User: Which surface does this 94-residue minibinder cover? Its target is the ENTH domain of Arabidopsis thaliana putative clathrin assembly protein At5g10410.

Target: FGSTAVKYIHLALLKSTTRTPNKPPNSDYVSAVISYSNSRYAPAAFSAALWRLRVTKNAIVATKSLIVIHKLIKSSRDKFEGLGHGRNNLKLNEFSDKSSNLTLELSQWIRWYGQYLDRLSWVPKVLGSFP

Starting binder: SEAEKADKKVLELIELLEETVEVGREALRESRIKEKAWRKFMRRTFDRIDDLLDRAKKALKKGDSKKIRRLLRKVIALFEKVAPVTEKAFERNQ

Predicted structure:
């Protein structure tokens, strides 16, 4: 039961965070991942997205992974601790896509976006719910 | 007191979001993308976020919780626009 759901989460995540430029994350697969955001599998969904982000050196994959994480944060209502410990669990301080000068610059914006998402994850803990 | 602790956490969140704006401004200053429309959008967005955060701090001093939530909702909405607009600017400038 749990093993099947976890495998599905990883597959949907991979299909939503492809290298294909100029295509947004596939909305069906994104919705599938997000559907776990208020279930016992929410930690698995966040862990999969964080792992995808941490292992990639590709700015397109990193951006799509951050979009999925953003949606997970916004849809999660309780006790998600992946980004809520007061430390930056996204660990993007060293992310760099060195393929070109443009992807190097995009990498700076990716690191910035990760910082914002970490702080966004604090909002419901501080305010009780998203405003 | 518990009320003072709660107010301190809200202030800390506001200050962290202010820091996030400053990091974004630095990235904009260092950017090689010269597209005027994108740079203007980013500058105006960061300016608006700063104004909203200043107003949220004033609302915190007055204890106006509803106003704080309304102002932070607007801040979050503005931050949400930055990433996709920037990605599109990078696509245009390849």
């Amino acid at each position: 039961f749990g093993s099947t759901a976890v495998k599905y989460i990883h597959l949907a995540l991979l299909k939503s965070t492809t290298r294909t430029p100029n295509k947004p994350p596939n909305s069906d697969y994104v919705s599938a991942v997000i559907s776990y955001s208020n279930s016992r599998y929410a930690p698995a969904a966040f862990s999969a997205a964080l792992w995808r982000l941490r292992v990639t050196k590709n700015a397109i994959v990193a951006t799509k992974s951050l979009i999925v994480i953003h949606k997970l944060i916004k849809s999660s209502r309780d006790k998600f601790e992946g980004l809520g410990h007061g430390r930056n669990n996204l660990k993007l301080n060293e992310f760099s896509d060195k393929s070109s000068n443009l992807t190097l610059e995009l990498s700076q914006w990716i690191r910035w976006y990760g910082q914002y998402l970490d702080r966004l994850s604090w909002v419901p803990k501080v305010l009780g719910s998203f405003p | 007191s518990e009320a003072e602790k709660a107010d301190k956490k809200v202030l800390e969140l506001i200050e962290l979001l202010e820091e996030t704006v400053e990091v974004g401004r630095e990235a904009l200053r260092e950017s090689r993308i010269k597209e005027k429309a994108w740079r203007k959008f980013m500058r105006r967005t960061f300016d608006r976020i700063d104004d909203l955060l200043d107003r949220a701090k004033k609302a915190l001093k007055k204890g106006d919780s509803k106003k704080i939530r309304r102002l932070l909702r607007k801040v979050i909405a503005l931050f949400e626009k930055v990433a996709p607009v920037t990605e599109k600017a990078f696509e245009r400038n390849q």

Reply: It covers a mostly helical face bearing aromatic, aliphatic and charged side chains, chiefly using its first and third helices. Every structure and outcome here is a computed estimate rather than a measurement. Each design mutates the baseline, meaning the best binder so far.

User: Binder Val23 touches target Trp112, Phe79 touches Trp112 and Tyr116, Glu80 bonds with His70 and Lys74, and Glu91 grazes Asn22. Will the target be bound less tightly after V23M, F79V, E80S and E91H?

Reply: Yes, far less tightly in the prediction, so the baseline stays. The binder shifts: Met23 and Val79 leave target Trp112, and Ser80 loses both polar bonds, although His91 hydrogen-bonds to Asn22. The combination may unseat the helices, but no single mutation can be blamed.

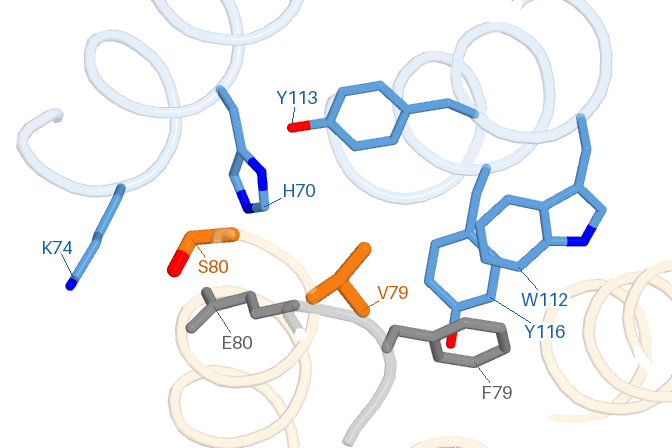
F79V and E80S near target His70, Lys74, Trp112 and Tyr116, with old side chains gray, new ones orange and target residues blue. Here and below, any dashes link polar atoms that lie close in one sampled model; some don't hold up in repeat predictions, and the text doesn't count them.

User: In binder helix 3, Val82 meets target Trp112 and Phe90 meets Leu106. Would V82A with F90I make the binder better?

Reply: Probably not; it looks unchanged. Ala82 hardly reaches target Trp112, while Ile90 lies against Glu105, Leu106 and Trp109. Smaller hydrophobic residues seem adequate here.

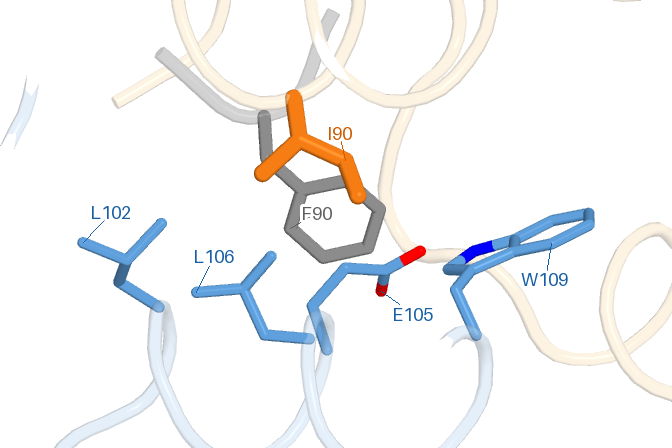
F90I beside target Glu105, Leu106 and Trp109.

User: Binder Phe79 rests on target Trp112 and Tyr116, and Thr86 on Trp109. How would you describe the impact of F79L and T86K on binding?

Reply: Negligible, most likely, according to the prediction. Leu79 keeps only target Tyr116, while Lys86 reaches Thr63, Ile67 and Tyr113. Its long side chain may make up for the lost packing.

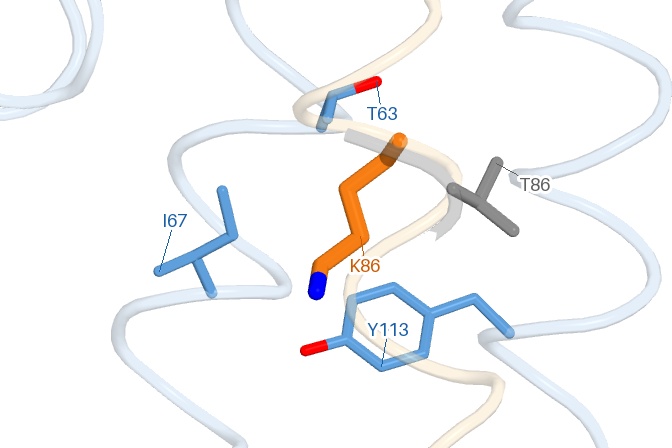
T86K near target Thr63, Ile67 and Tyr113, with the old binder overlaid on the new pose.

User: Binder Arg69 hydrogen-bonds to target Leu127's backbone; Glu80 hydrogen-bonds to His70 and forms a salt bridge with Lys74. Indicate whether R69K with E80D raises, lowers, or preserves binding.

Reply: It raises predicted binding, and both mutations enter the baseline. Those bonds all survive, Lys69 also packs against target Leu127, and Asp80 adds packing with His70 and a hydrogen bond to Tyr116. The shorter acid may fit this polar patch more snugly, though either mutation could be responsible.

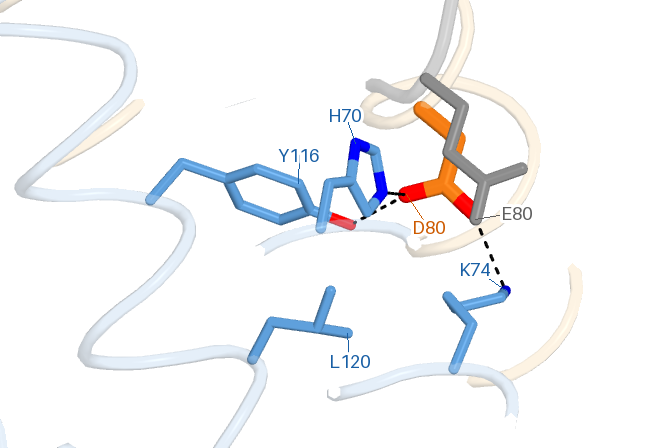
E80D among target His70, Lys74 and Tyr116.

User: Binder loop residue Arg32 touches target Asn101 and bonds through its backbone to Glu105, while Phe79 contacts Trp112 and Tyr116. Explain briefly how R32K with F79L changes binding.

Reply: It leaves modelled binding as is. Lys32 keeps the backbone bond and Leu79 touches both target rings, which probably preserves what matters.

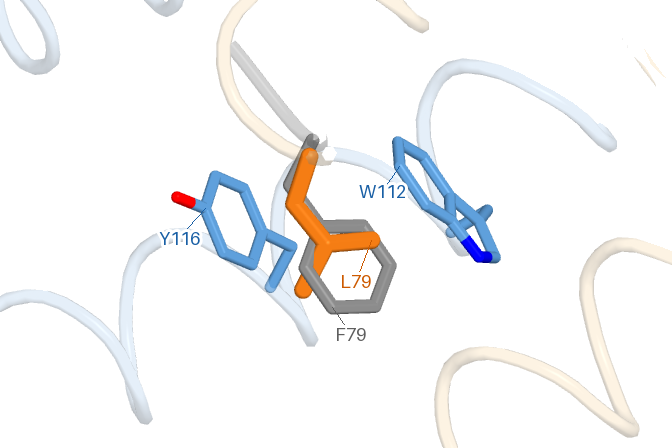
F79L against target Trp112 and Tyr116.

User: In binder helix 1, Asp7 has no lasting contact, Leu17 grazes target Arg119, and Glu30 hydrogen-bonds to Gln108. Will the target be bound less tightly after D7A, L17F and E30K?

Reply: No, it is predicted to be bound more tightly, and all three join the baseline. Phe17 spans target Tyr116, Arg119 and Val123, whereas Ala7 stays clear and Lys30 only brushes Gln108. The ring plausibly fills space that leucine leaves open, but its effect is not isolated.

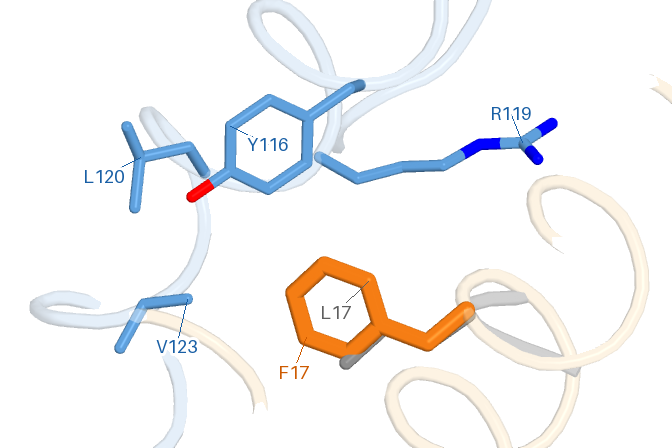
L17F beside target Tyr116, Arg119 and Val123.

User: Binder Val10 touches target Val126, Lys69 bonds to Leu127, Arg73 touches Pro131, and Asp80 bonds with His70, Lys74 and Tyr116. Would V10Y, K69V, R73V and D80Q make the binder better?

Reply: Probably not; the prediction looks unchanged. Val69 and Gln80 give up the polar bonds, Val73 keeps target Pro131, and Tyr10 covers Val126 and Leu127. New contacts may offset the losses, or those bonds may be dispensable.

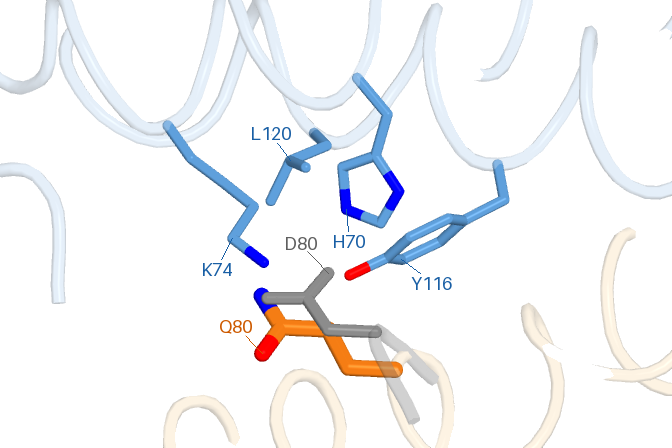
D80Q near target His70, Lys74 and Tyr116.

User: Binder Val10 meets target Val126; Phe17 meets Tyr116, Arg119 and Val123; Phe79 meets Trp112 and Tyr116; and Phe90 meets Leu102, Glu105, Leu106 and Trp109. How would you describe the impact of V10G, F17W, F79M and F90W?

Reply: Most likely negligible, although the modelled pose moves. Gly10 nearly loses contact, Trp17 adds target Leu120 and a bond to Tyr116's backbone, and Met79 keeps both partners. Trp90 relocates to the region around target Asn22 and Lys64, perhaps trading one patch for an equivalent one.

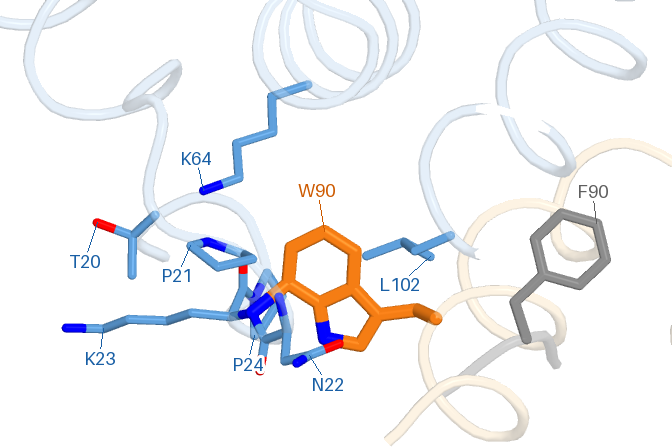
F90W near target Pro21, Asn22, Lys23, Pro24 and Lys64.

User: Binder Leu72 touches target Leu127, Glu87 touches Thr63 and Leu106, and Glu91 and Gln94 hydrogen-bond to Asn22. Do L72I, E87F, E91A and Q94N together raise, lower, or preserve binding?

Reply: They raise computed binding slightly, making this the baseline. Phe87 adds target Ile67 and Tyr113, Ile72 keeps Leu127, Ala91 rests on Asn22, and Asn94 meets Leu102. A ring probably suits the largely nonpolar patch facing position 87 better than an acid does, though the gain belongs to the whole set.

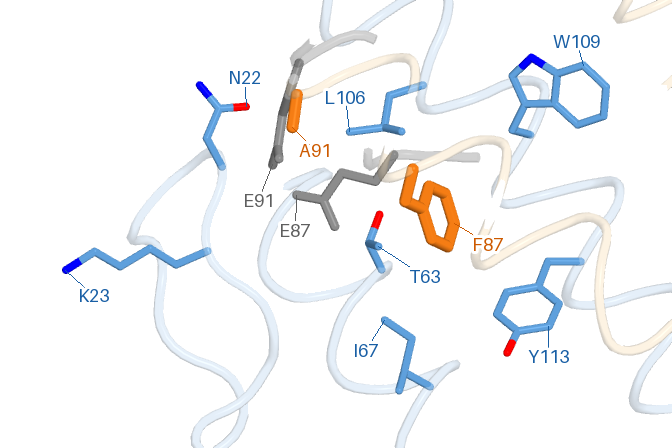
E87F and E91A with target Asn22, Thr63, Ile67, Leu106 and Tyr113.

User: Binder Arg32 contacts target Asn101 and Glu105, Trp38 in helix 2 contacts Trp109, and Val82 contacts Trp112. How do R32A, W38Y and V82A change binding?

Reply: They leave predicted binding about where it is. Tyr38 and Ala82 only skim the target tryptophans, but binder Phe46 now touches both, possibly compensating. Ala32 retains the backbone bond to target Glu105.

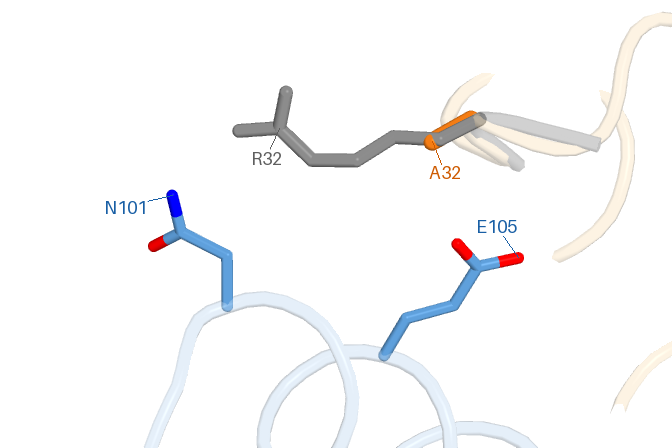
R32A beside target Asn101 and Glu105.

User: Binder Arg32 has those same partners, and Phe90 covers target Leu102, Glu105, Leu106 and Trp109. Will the target be bound less tightly after R32A and F90I?

Reply: No, about equally tightly, as modelled. Ile90 holds target Glu105 and Leu106, and Ala32 still bonds to Glu105. That bond uses the binder's backbone, which probably explains why its side chain can vary.

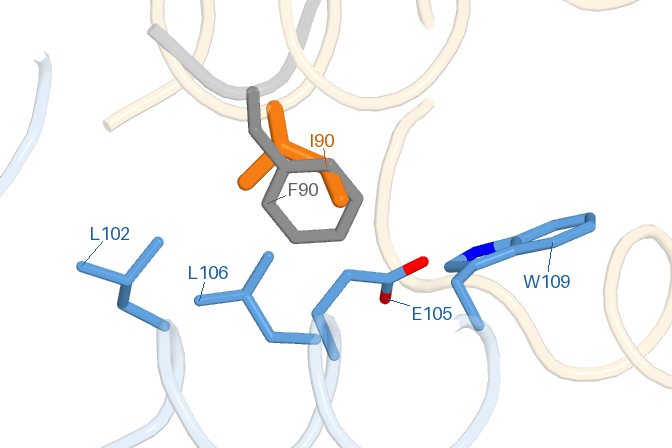
F90I with target Leu102, Glu105, Leu106 and Trp109.

User: Binder Glu12 pairs with target Arg87 and touches Trp122, while Phe79 sits on Trp112 and Tyr116. Would E12I and F79V improve the binder?

Reply: Probably not; it looks much the same. Ile12 loses the salt bridge but keeps target Trp122, and Val79 reaches both rings. This suggests that F79V alone does not explain the first design's large drop, though the baseline differs.

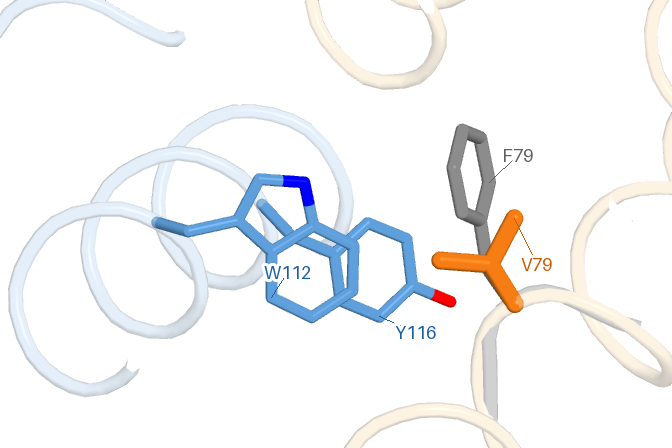
F79V against target Trp112 and Tyr116.

User: Binder Trp38 touches target Trp109, Ile68 grazes Leu127, Val82 touches Trp112, and Phe90 covers the Leu106 patch. What impact do W38Y, I68V, V82A and F90I have on binding?

Reply: A negligible one is expected. Tyr38 and Ala82 loosen their contacts, Val68 finds target Phe130, and Ile90 keeps Glu105, Leu106 and Trp109. Enough packing apparently remains to tolerate smaller side chains.

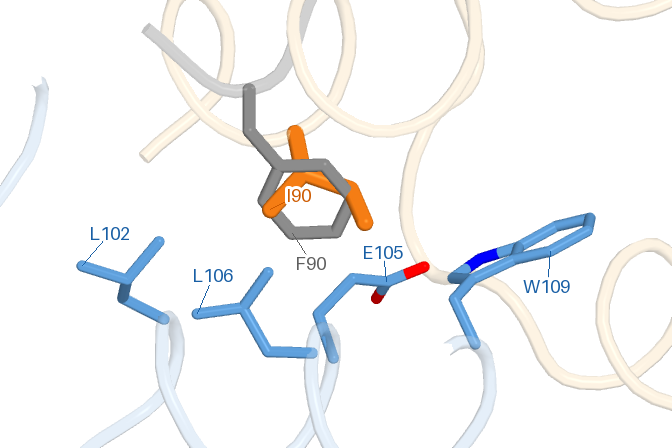
F90I near target Leu102, Leu106 and Trp109.

User: Binder Thr20 lies on target Trp112 and Tyr116 and hydrogen-bonds to Gln115 and Arg119, Leu28 grazes Trp109, and Phe90 covers the Leu106 patch. Indicate whether T20E, L28W and F90R raise, lower, or preserve binding.

Reply: They preserve it in the prediction, so the baseline stands. Glu20 gains a salt bridge with target Arg119, Trp28 leans on Trp109, and Arg90 touches Leu106 and bonds to Leu102's backbone. Losses elsewhere, including binder Phe87's contact with target Ile67, may cancel the gains.

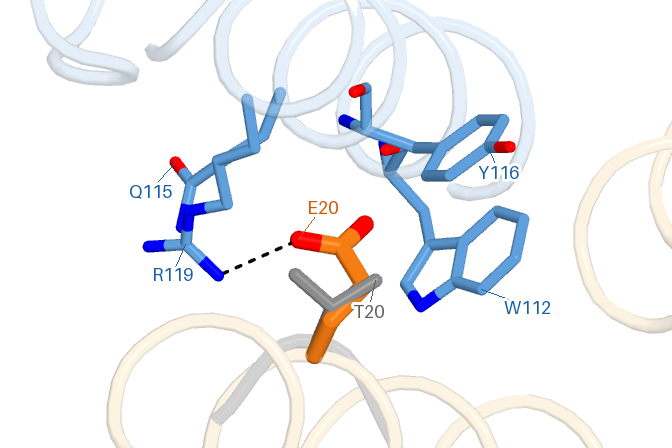
T20E among target Trp112, Gln115, Tyr116 and Arg119.

User: Which design is best overall?

Reply: The one combining R69K and E80D; D7A, L17F and E30K; and L72I, E87F, E91A and Q94N. It is predicted to be far better than the start, with a confidently modelled interface.

Final binder: SEAEKAAKKVLELIELFEETVEVGREALRKSRIKEKAWRKFMRRTFDRIDDLLDRAKKALKKGDSKKIKRLIRKVIALFDKVAPVTFKAFARNN

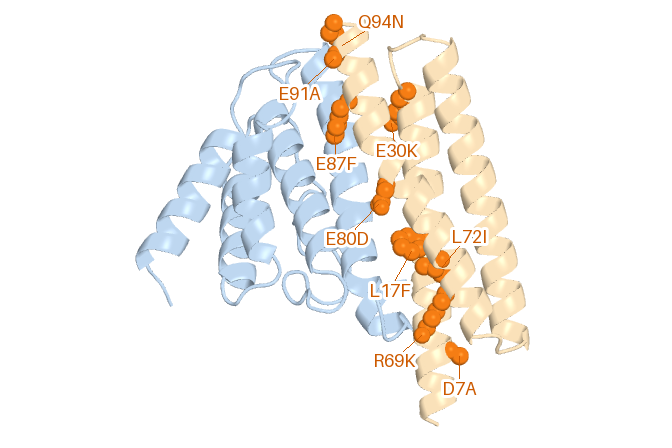
The final complex, with the target pale blue, the binder pale orange and side chains differing from the start as orange spheres.

User: What does this target want from a binder?

Reply: The predictions favor hydrophobic cover along the target helix bearing Trp109, Trp112 and Tyr116, supplied by binder positions including 20, 23, 27, 79 and 86. They favor an aromatic residue at 17, against target Tyr116, Arg119 and Val123, and more tentatively at 87, against Ile67 and Tyr113. At binder position 80, a short acid suits target His70, Lys74 and Tyr116, although glutamine is tolerated in one combination. Each preference is inferred from grouped mutations.

Binder position 79 accepts several hydrophobic side chains, and 32 and 90 vary widely without benefit. Avoid combining a longer residue at 23 with small ones at 79 and 80, as in the design that shifts and fares far worse, and avoid assuming that an extra contact will strengthen predicted binding.